# Minibinder variants against molybdopterin-guanine dinucleotide biosynthesis protein B

The target was molybdopterin-guanine dinucleotide biosynthesis protein B from Paenibacillus.

Target sequence: MPQPALHPPVIQIVGYKNSGKTTLLCRLVERLKADRLTVGTVKHDAHDFTMDQPGTDTWQHQQAGADLTAISSSRRTAWLMNRPAELQELLAGMHGVDLVLAEGFKTAPYPKLILLRQESDLELLQLANVTAAVQWPSFSAERIPASPGLPVFPIDGIEPLYRLVRTLAGI

Starting binder: GPRRFTLDLTAEQLAAIFGYKRYIAAGDRRRQRAARRGIRQAVRKARAARRKAKRDGSPEGRRMELLFQFYIDWAEELLRQ

In silico complex, binder last:
């Protein structure tokens, strides 16, 4: 018997740098919000990142060595943690949304939409649970001459991709 | 490893799906007709892939059956344009 879900459904959006991952993810978020759904996002960054502005109070707390910093106002809250977190830990914090869109996390086991921009991107087909491919129409079959062996959707028409995501997530 | 559930569309079939609406907007009737044939071929392949996924019965098979059915519905909606 399947275990009760510990987190919302997850759809991964996977591709190499400049393949359109963030563009697609943002378009899907906008479309989900237009239907009044709640959406979580997570991103794997292979390099370090900065989410706070240098010089702010909370930035200074972190520079002083705080391991966990929170800031809250009447409209929003942020948490900053100076240690790695596994994807499962991130997802546990998102139990209150209708679905999570994950940018990256190639080794994770969730259904994946892969973005194809060039032939070398076809190696992404080896990842677990790759479900469909998404292509820019301007990258014609001449740039990716081999069939990916999966359903292929154009990136520039959000409605079919949105409906696909709803279907895969069961929402 | 080889995928258990595949949909191997030719470059021509993919181009038909990606370009069909543009051919309609441009009034390019020759390309519209060719694209309709390519889309129909893609639908036939997707129906075969869906049947294989349905027979499998696993959680992956059920997900792929839903995906292939989605693809069929979308492609048939294109043909109604």
């Amino acid at each position: 018997m399947p275990q009760p879900a510990l987190h919302p459904p997850v759809i991964q959006i996977v591709g190499y740098k400049n393949s359109g991952k963030t563009t697609l993810l943002c378009r899907l978020v906008e479309r989900l919000k237009a239907d009044r759904l709640t959406v979580g996002t997570v991103k794997h960054d292979a390099h370090d990142f900065t989410m706070d502005q240098p010089g702010t109070d909370t930035w200074q707390h972190q520079q002083a060595g705080a391991d966990l910093t929170a800031i809250s106002s009447s409209r929003r809250t942020a948490w900053l943690m100076n240690r790695p977190a596994e994807l499962q830990e991130l997802l546990a914090g998102m139990h209150g949304v209708d679905l999570v869109l994950a940018e990256g996390f190639k080794t994770a086991p969730y259904p994946k939409l892969i973005l194809l921009r060039q032939e070398s991107d076809l190696e992404l087909l080896q990842l677990a649970n790759v479900t469909a491919a998404v292509q820019w129409p301007s990258f014609s079959a001449e740039r990716i001459p081999a069939s990916p062996g999966l359903p292929v959707f154009p990136i520039d028409g959000i409605e079919p991709l949105y409906r696909l995501v709803r279907t895969l997530a069961g929402i | 490893g080889p995928r258990r559930f595949t949909l191997d569309l030719t470059a021509e079939q993919l181009a038909a799906i990606f370009g069909y609406k543009r051919y309609i907007a441009a009034g390019d009737r020759r390309r519209q007709r060719a694209a309709r044939r390519g889309i129909r071929q893609a639908v036939r392949k997707a129906r075969a892939a869906r049947r294989k996924a349905k027979r499998d019965g696993s959680p992956e098979g059920r997900r792929m059956e839903l995906l292939f059915q989605f693809y069929i519905d979308w492609a048939e909606e294109l043909l109604r344009q």

Every structure and outcome described here was predicted by computation, and none was measured in the laboratory.

## Phe70→Val

Swapping Phe70 for valine in the binder's third helix made predicted binding far stronger, and this variant became the running best. The starting design had no reliable placement on the target, whereas the variant settled with Val70 against the target's helical Arg163. The aromatic ring may have been too bulky to let the helices meet, though there were no dependable earlier contacts to check this against.

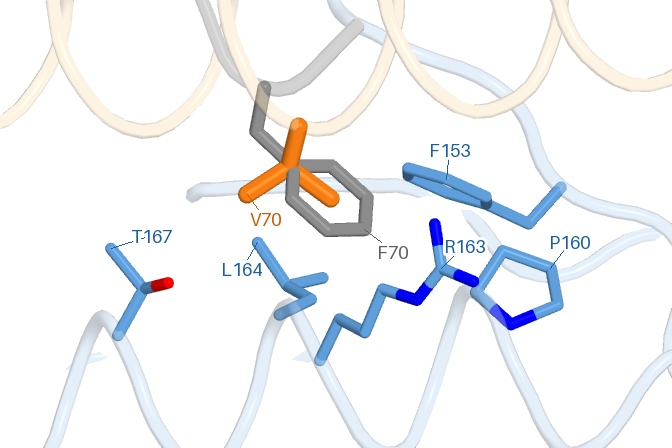
Phe70→Val, with the old side chain in gray, the new one in orange, and target residues including Arg163, Leu164 and Thr167 in blue. These views use one predicted model apiece and draw its polar contacts as dashes; only those that persist from model to model count as bonds in the text.

## Arg3→Tyr

With tyrosine in place of the binder's loop residue Arg3, computed binding went down sharply. Arginine had hydrogen-bonded to the backbone of target Leu125 and Val130 and rested on Leu150. Tyrosine kept the Leu125 bond and the Leu150 contact and reached target Pro148, but only touched Val130. Binder Tyr71 also lost its hydrogen bond to the backbone of target Val152, so accommodating the rigid ring may have disturbed the fit beyond the loop.

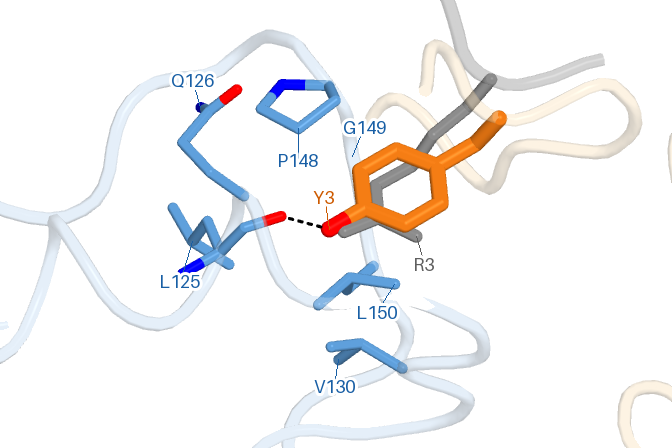
Arg3→Tyr beside target Leu125, Val130, Pro148 and Leu150.

## Phe18→Leu

Phe18→Leu, in the binder's first helix, was expected to give a much stronger binder and joined Val70 in the running best. Phenylalanine had lain against target Gln135, Val152, Phe153 and Pro154, all in strands. Leucine gave up Phe153, kept the others and added target Pro137. The gain came despite the loss of a hydrogen bond from the backbone of binder Leu7 to target Ser147, suggesting that a smaller, more flexible hydrophobic group suited this surface.

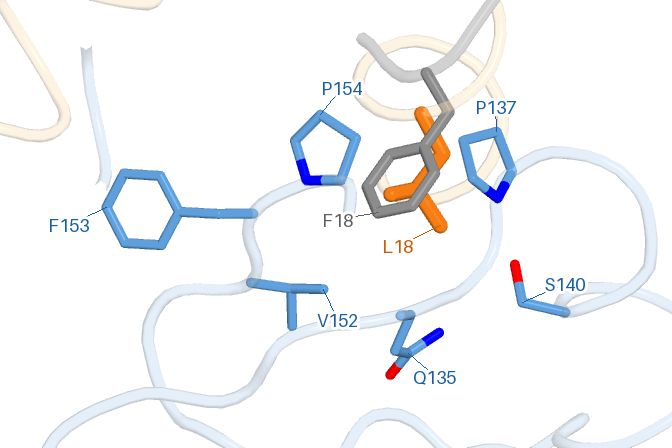
Phe18→Leu among target Gln135, Pro137, Val152, Phe153 and Pro154.

## Leu18→Ile

Predicted binding was weaker when the binder's new Leu18 became isoleucine, so leucine stayed. Isoleucine retained all of leucine's partners and added target Phe153. Farther away, binder Arg3 lost its bond to the backbone of target Val130, and binder Val70 parted from target Thr167. The two side chains are the same size, but isoleucine branches closer to the backbone, which may have changed how the helix sat.

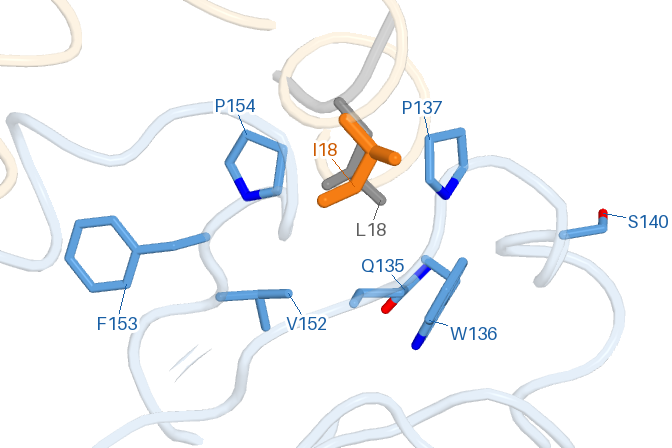
Leu18→Ile with target Gln135, Pro137, Val152, Phe153 and Pro154.

## Leu18→Trp

Tryptophan at binder position 18 sent computed binding far below that of the running best. Like leucine, it touched target Gln135, Pro137 and Pro154, but it traded Val152 for Trp136 and Phe153. Meanwhile binder Leu7 came away from target Pro151. The large ring system reached more of the target, probably at the expense of a close fit around it.

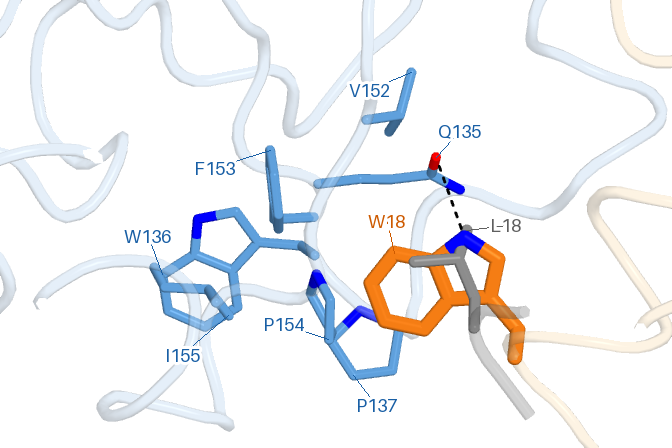
Leu18→Trp near target Gln135, Trp136, Pro137, Phe153 and Pro154.

## Phe5→Thr

The variant carrying Phe5→Thr in the binder's opening loop was expected to be a much weaker binder. Phenylalanine had only grazed target Gly149, and threonine made no lasting contact, so the direct contacts explained little. Elsewhere, binder Arg3 lost its bonds to the backbone of target Leu125 and Val130, and binder Leu7 left target Pro151, while binder Leu14 picked up target Ala141. Phe5 may have helped hold the loop in shape from within the binder.

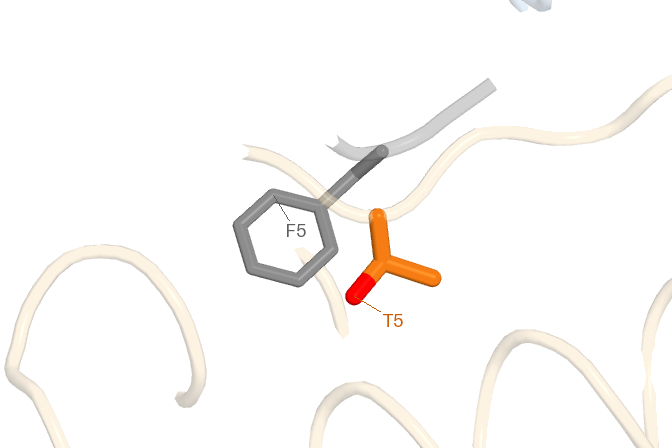
Phe5→Thr, with no target residue near enough to be drawn.

## Leu67→Val

Computed binding went up when Leu67, in the binder's third helix, was shortened to valine, and the swap was carried into the running best. Both side chains sat against target Thr131 and Leu164. The difference appeared a turn away, where binder Arg63 gained contact with target Pro111 and Thr131, and binder Met64 also met Thr131. A shorter hydrophobic side chain plausibly let this part of the helix lie closer to the target.

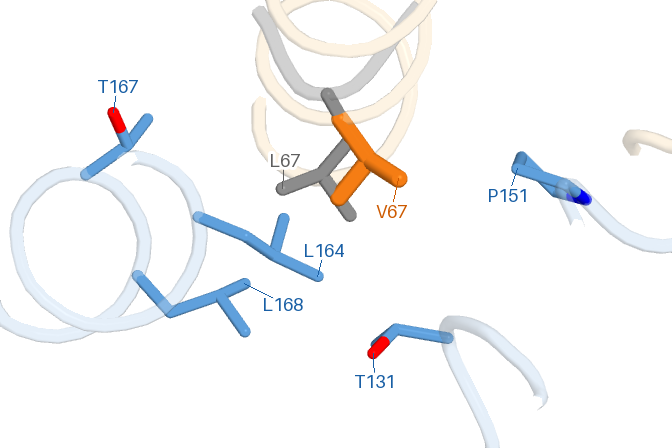
Leu67→Val facing target Thr131, Pro151, Leu164, Thr167 and Leu168.

## Leu18→Pro

Replacing binder Leu18 with proline weakened predicted binding. In the running best, leucine touched target Gln135 and Pro154; proline held on to neither, and the binder shifted on the target. Binder Val70 gained target Phe153, but binder Leu7 lost its backbone bond with target Leu150, and binder Tyr71 left target Val152. Proline has little reach and lacks the amide hydrogen a helix uses, so it probably both removed packing and strained the first helix.

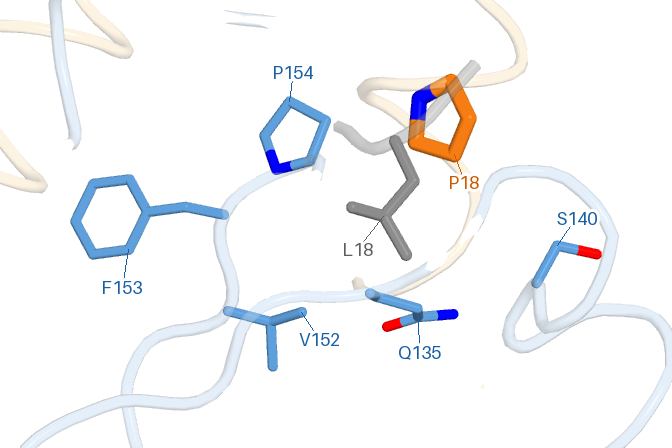
Leu18→Pro alongside target Gln135, Val152, Phe153 and Pro154.

## Glu77→Asp

Glu77→Asp, in the binder's third helix, left computed binding about where it was, and the running best kept glutamate. Glu77 had formed a salt bridge with target Arg163, which the shorter aspartate did not maintain. The backbone bond between binder Leu7 and target Leu150 also disappeared, as did the contact of binder Tyr71 with target Val152. The salt bridge apparently contributed little, perhaps because water competes well for charged groups at a protein surface.

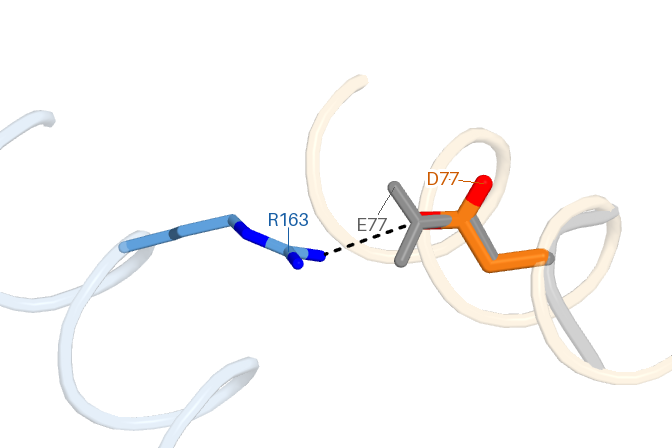
Glu77→Asp opposite target Arg163.

## Pro2→Arg

Arginine in place of binder Pro2 made no real difference to predicted binding and was not kept. Neither residue had a persistent partner on the target. This end of the binder's loop seemed to lie outside the interface, where an added charge and a freer backbone had little to act on.

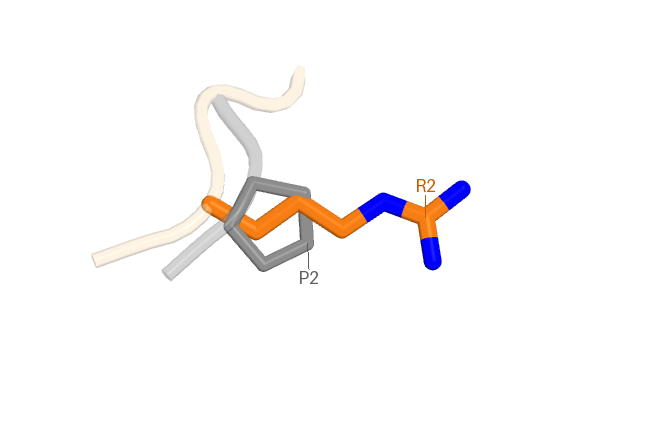
Pro2→Arg, with no target residue within drawing distance.

## Arg3→Glu

Reversing the charge at binder position 3 with Arg3→Glu left computed binding essentially unchanged, and arginine remained. In this running best, Arg3 hydrogen-bonded to the backbone of target Pro148 and leaned on Leu150, while glutamate engaged nothing consistently. Those contacts therefore looked dispensable. The earlier penalty for tyrosine more likely came from adding the ring than from removing arginine, although the two swaps were made on different backgrounds.

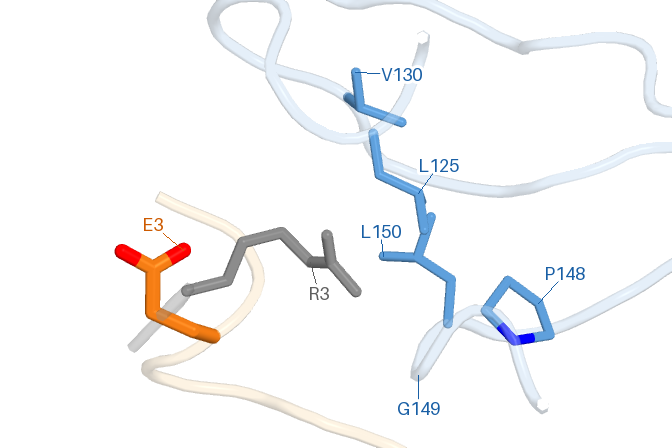
Arg3→Glu near target Leu125, Val130, Pro148 and Leu150.

## Val67→Met

Predicted binding was far weaker with methionine replacing binder Val67. Methionine kept valine's contacts with target Thr131 and Leu164 and extended to Pro151. Binder Leu18 gained target Phe153, binder Tyr71 exchanged its packing against target Val152 for a hydrogen bond to that residue's backbone, and binder Leu7 lost its backbone bond with target Leu150. The same losses had been harmless with Glu77→Asp, so crowding by the longer side chain was the likelier cause.

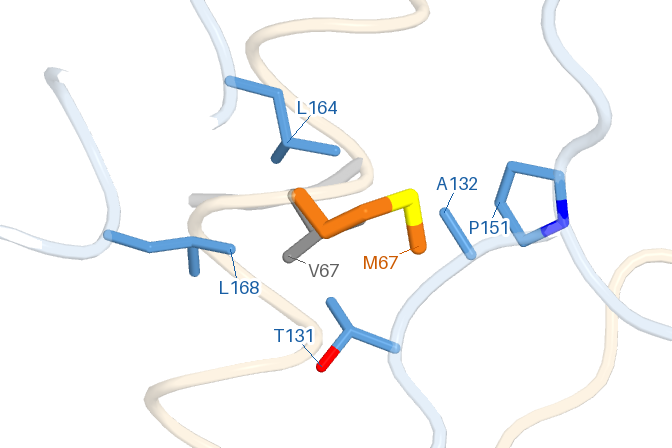
Val67→Met amid target Thr131, Pro151, Leu164 and Leu168.

## Leu66→Asn

The Leu66→Asn variant, altered in the binder's third helix, was expected to bind about as well as the running best and did not replace it. Asparagine touched target Thr167 just as leucine had. That a small polar residue could stand in for a hydrophobic one suggested a position on the rim of the interface.

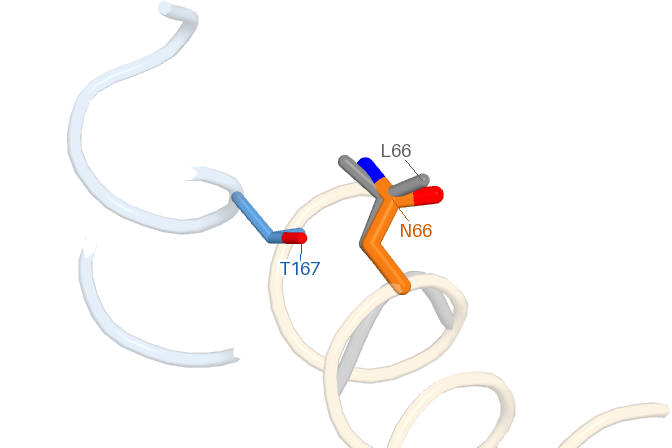
Leu66→Asn next to target Thr167.

## Leu9→His

Computed binding held level when the binder's loop residue Leu9 became histidine, and leucine was retained. Both residues hydrogen-bonded to target Ser147 through their own backbone, which probably explained why the side chain mattered so little. Binder Tyr71 lost contact with target Val152 at no evident cost.

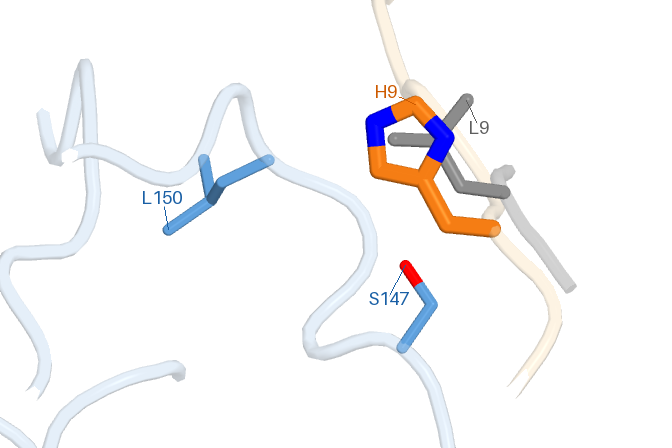
Leu9→His with target Ser147 and Leu150.

## Trp74→Lys

Swapping Trp74 for lysine in the binder's third helix made predicted binding much weaker. Tryptophan had covered a nonpolar patch formed by target Phe153, Pro154 and Pro160. With lysine, the binder could no longer be placed reliably, so no new contacts could be read. A narrow, charged side chain is a poor substitute for a broad ring on such a surface, and Trp74 appeared to be an anchor.

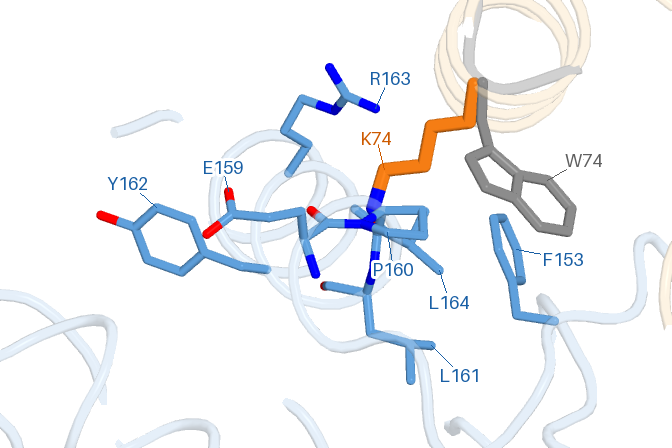
Trp74→Lys, with the variant laid onto the earlier design's pose, near target Phe153, Pro160, Arg163 and Leu164.

## Leu9→Gln

Glutamine at binder position 9 gave much the same predicted binding as leucine, leaving the running best as it was. The residue's backbone bond to target Ser147 persisted. Binder Val67 gained target Leu168, while binder Tyr71 again lost target Val152. As with histidine, the position seemed to contribute through its main chain.

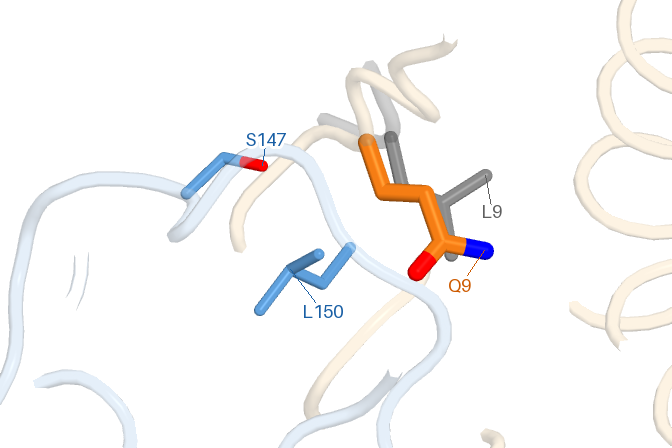
Leu9→Gln beside target Ser147 and Leu150.

## Leu66→Lys

With lysine in place of binder Leu66, computed binding hardly moved, and the swap was not carried forward. Lysine preserved leucine's contact with target Thr167. Hydrophobic, neutral polar and positively charged side chains had now all served here, consistent with a partly exposed position where a charged tip could stay in water.

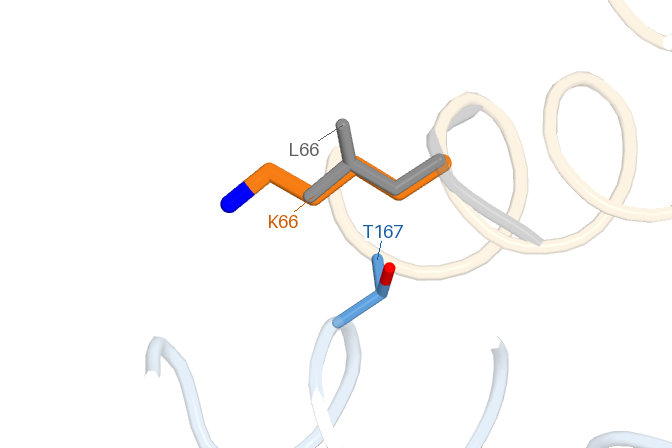
Leu66→Lys alongside target Thr167.

## Val67→Tyr

Tyrosine in place of binder Val67 was expected to make a far weaker binder. It added target Thr167 and Leu168 to valine's partners, Thr131 and Leu164, and binder Tyr71 gained a hydrogen bond to the backbone of target Val152. However, binder Leu7 left target Pro151, and binder Arg63 lost the contacts with target Pro111 and Thr131 that had arrived with valine. The ring probably propped the helix away from the surface.

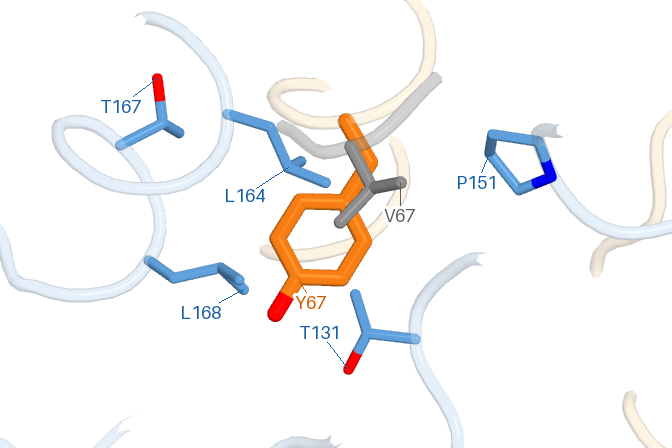
Val67→Tyr among target Thr131, Pro151, Leu164, Thr167 and Leu168.

## The resulting design

The best design overall combined Phe70→Val, Phe18→Leu and Leu67→Val. Its predicted binding was far stronger than that of the start, and its interface was modelled with confidence.

Final binder: GPRRFTLDLTAEQLAAILGYKRYIAAGDRRRQRAARRGIRQAVRKARAARRKAKRDGSPEGRRMELVFQVYIDWAEELLRQ

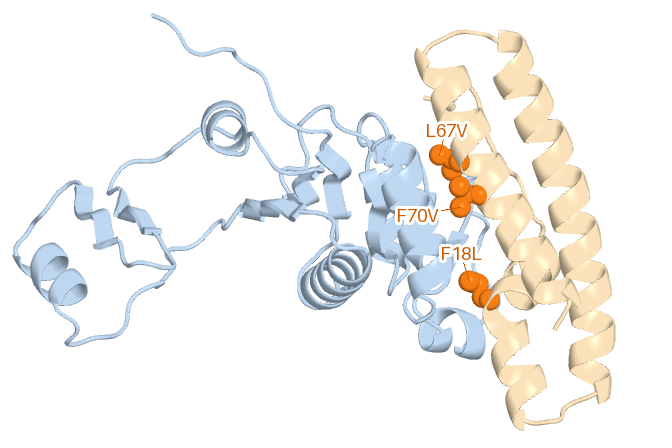
The whole final complex, with the target in pale blue, the binder in pale orange and the side chains that differ from the start as orange spheres.

## What this target wants from a binder

The predictions favored compact hydrophobic residues where the binder's third helix met target Thr131, Arg163, Leu164 and Thr167. Valine did much better than phenylalanine at binder position 70. At position 67 it beat leucine, and beat methionine and tyrosine by a wide margin, even though those two touched more of the target. Bulk was welcome farther along the helix, where binder Trp74 covered target Phe153, Pro154 and Pro160 and lysine was strongly disfavored. Binder Phe68 and Tyr71 also lined the interface around target Pro151, but were never varied.

On the binder's first helix, position 18 did best with leucine against target Gln135 and Pro154. Isoleucine and proline lowered computed binding, and the aromatic residues lowered it greatly.

The binder's opening loop held target Ser147, Gly149 and Leu150 largely through the backbone of its own Leu7 and Leu9. In that loop, the predictions favored keeping Phe5, despite its slight direct contact, and avoiding tyrosine at position 3, where glutamate was tolerated. Binder positions 2, 9, 66 and 77 accepted every swap tried, making them the likeliest places to adjust surface chemistry without losing predicted binding.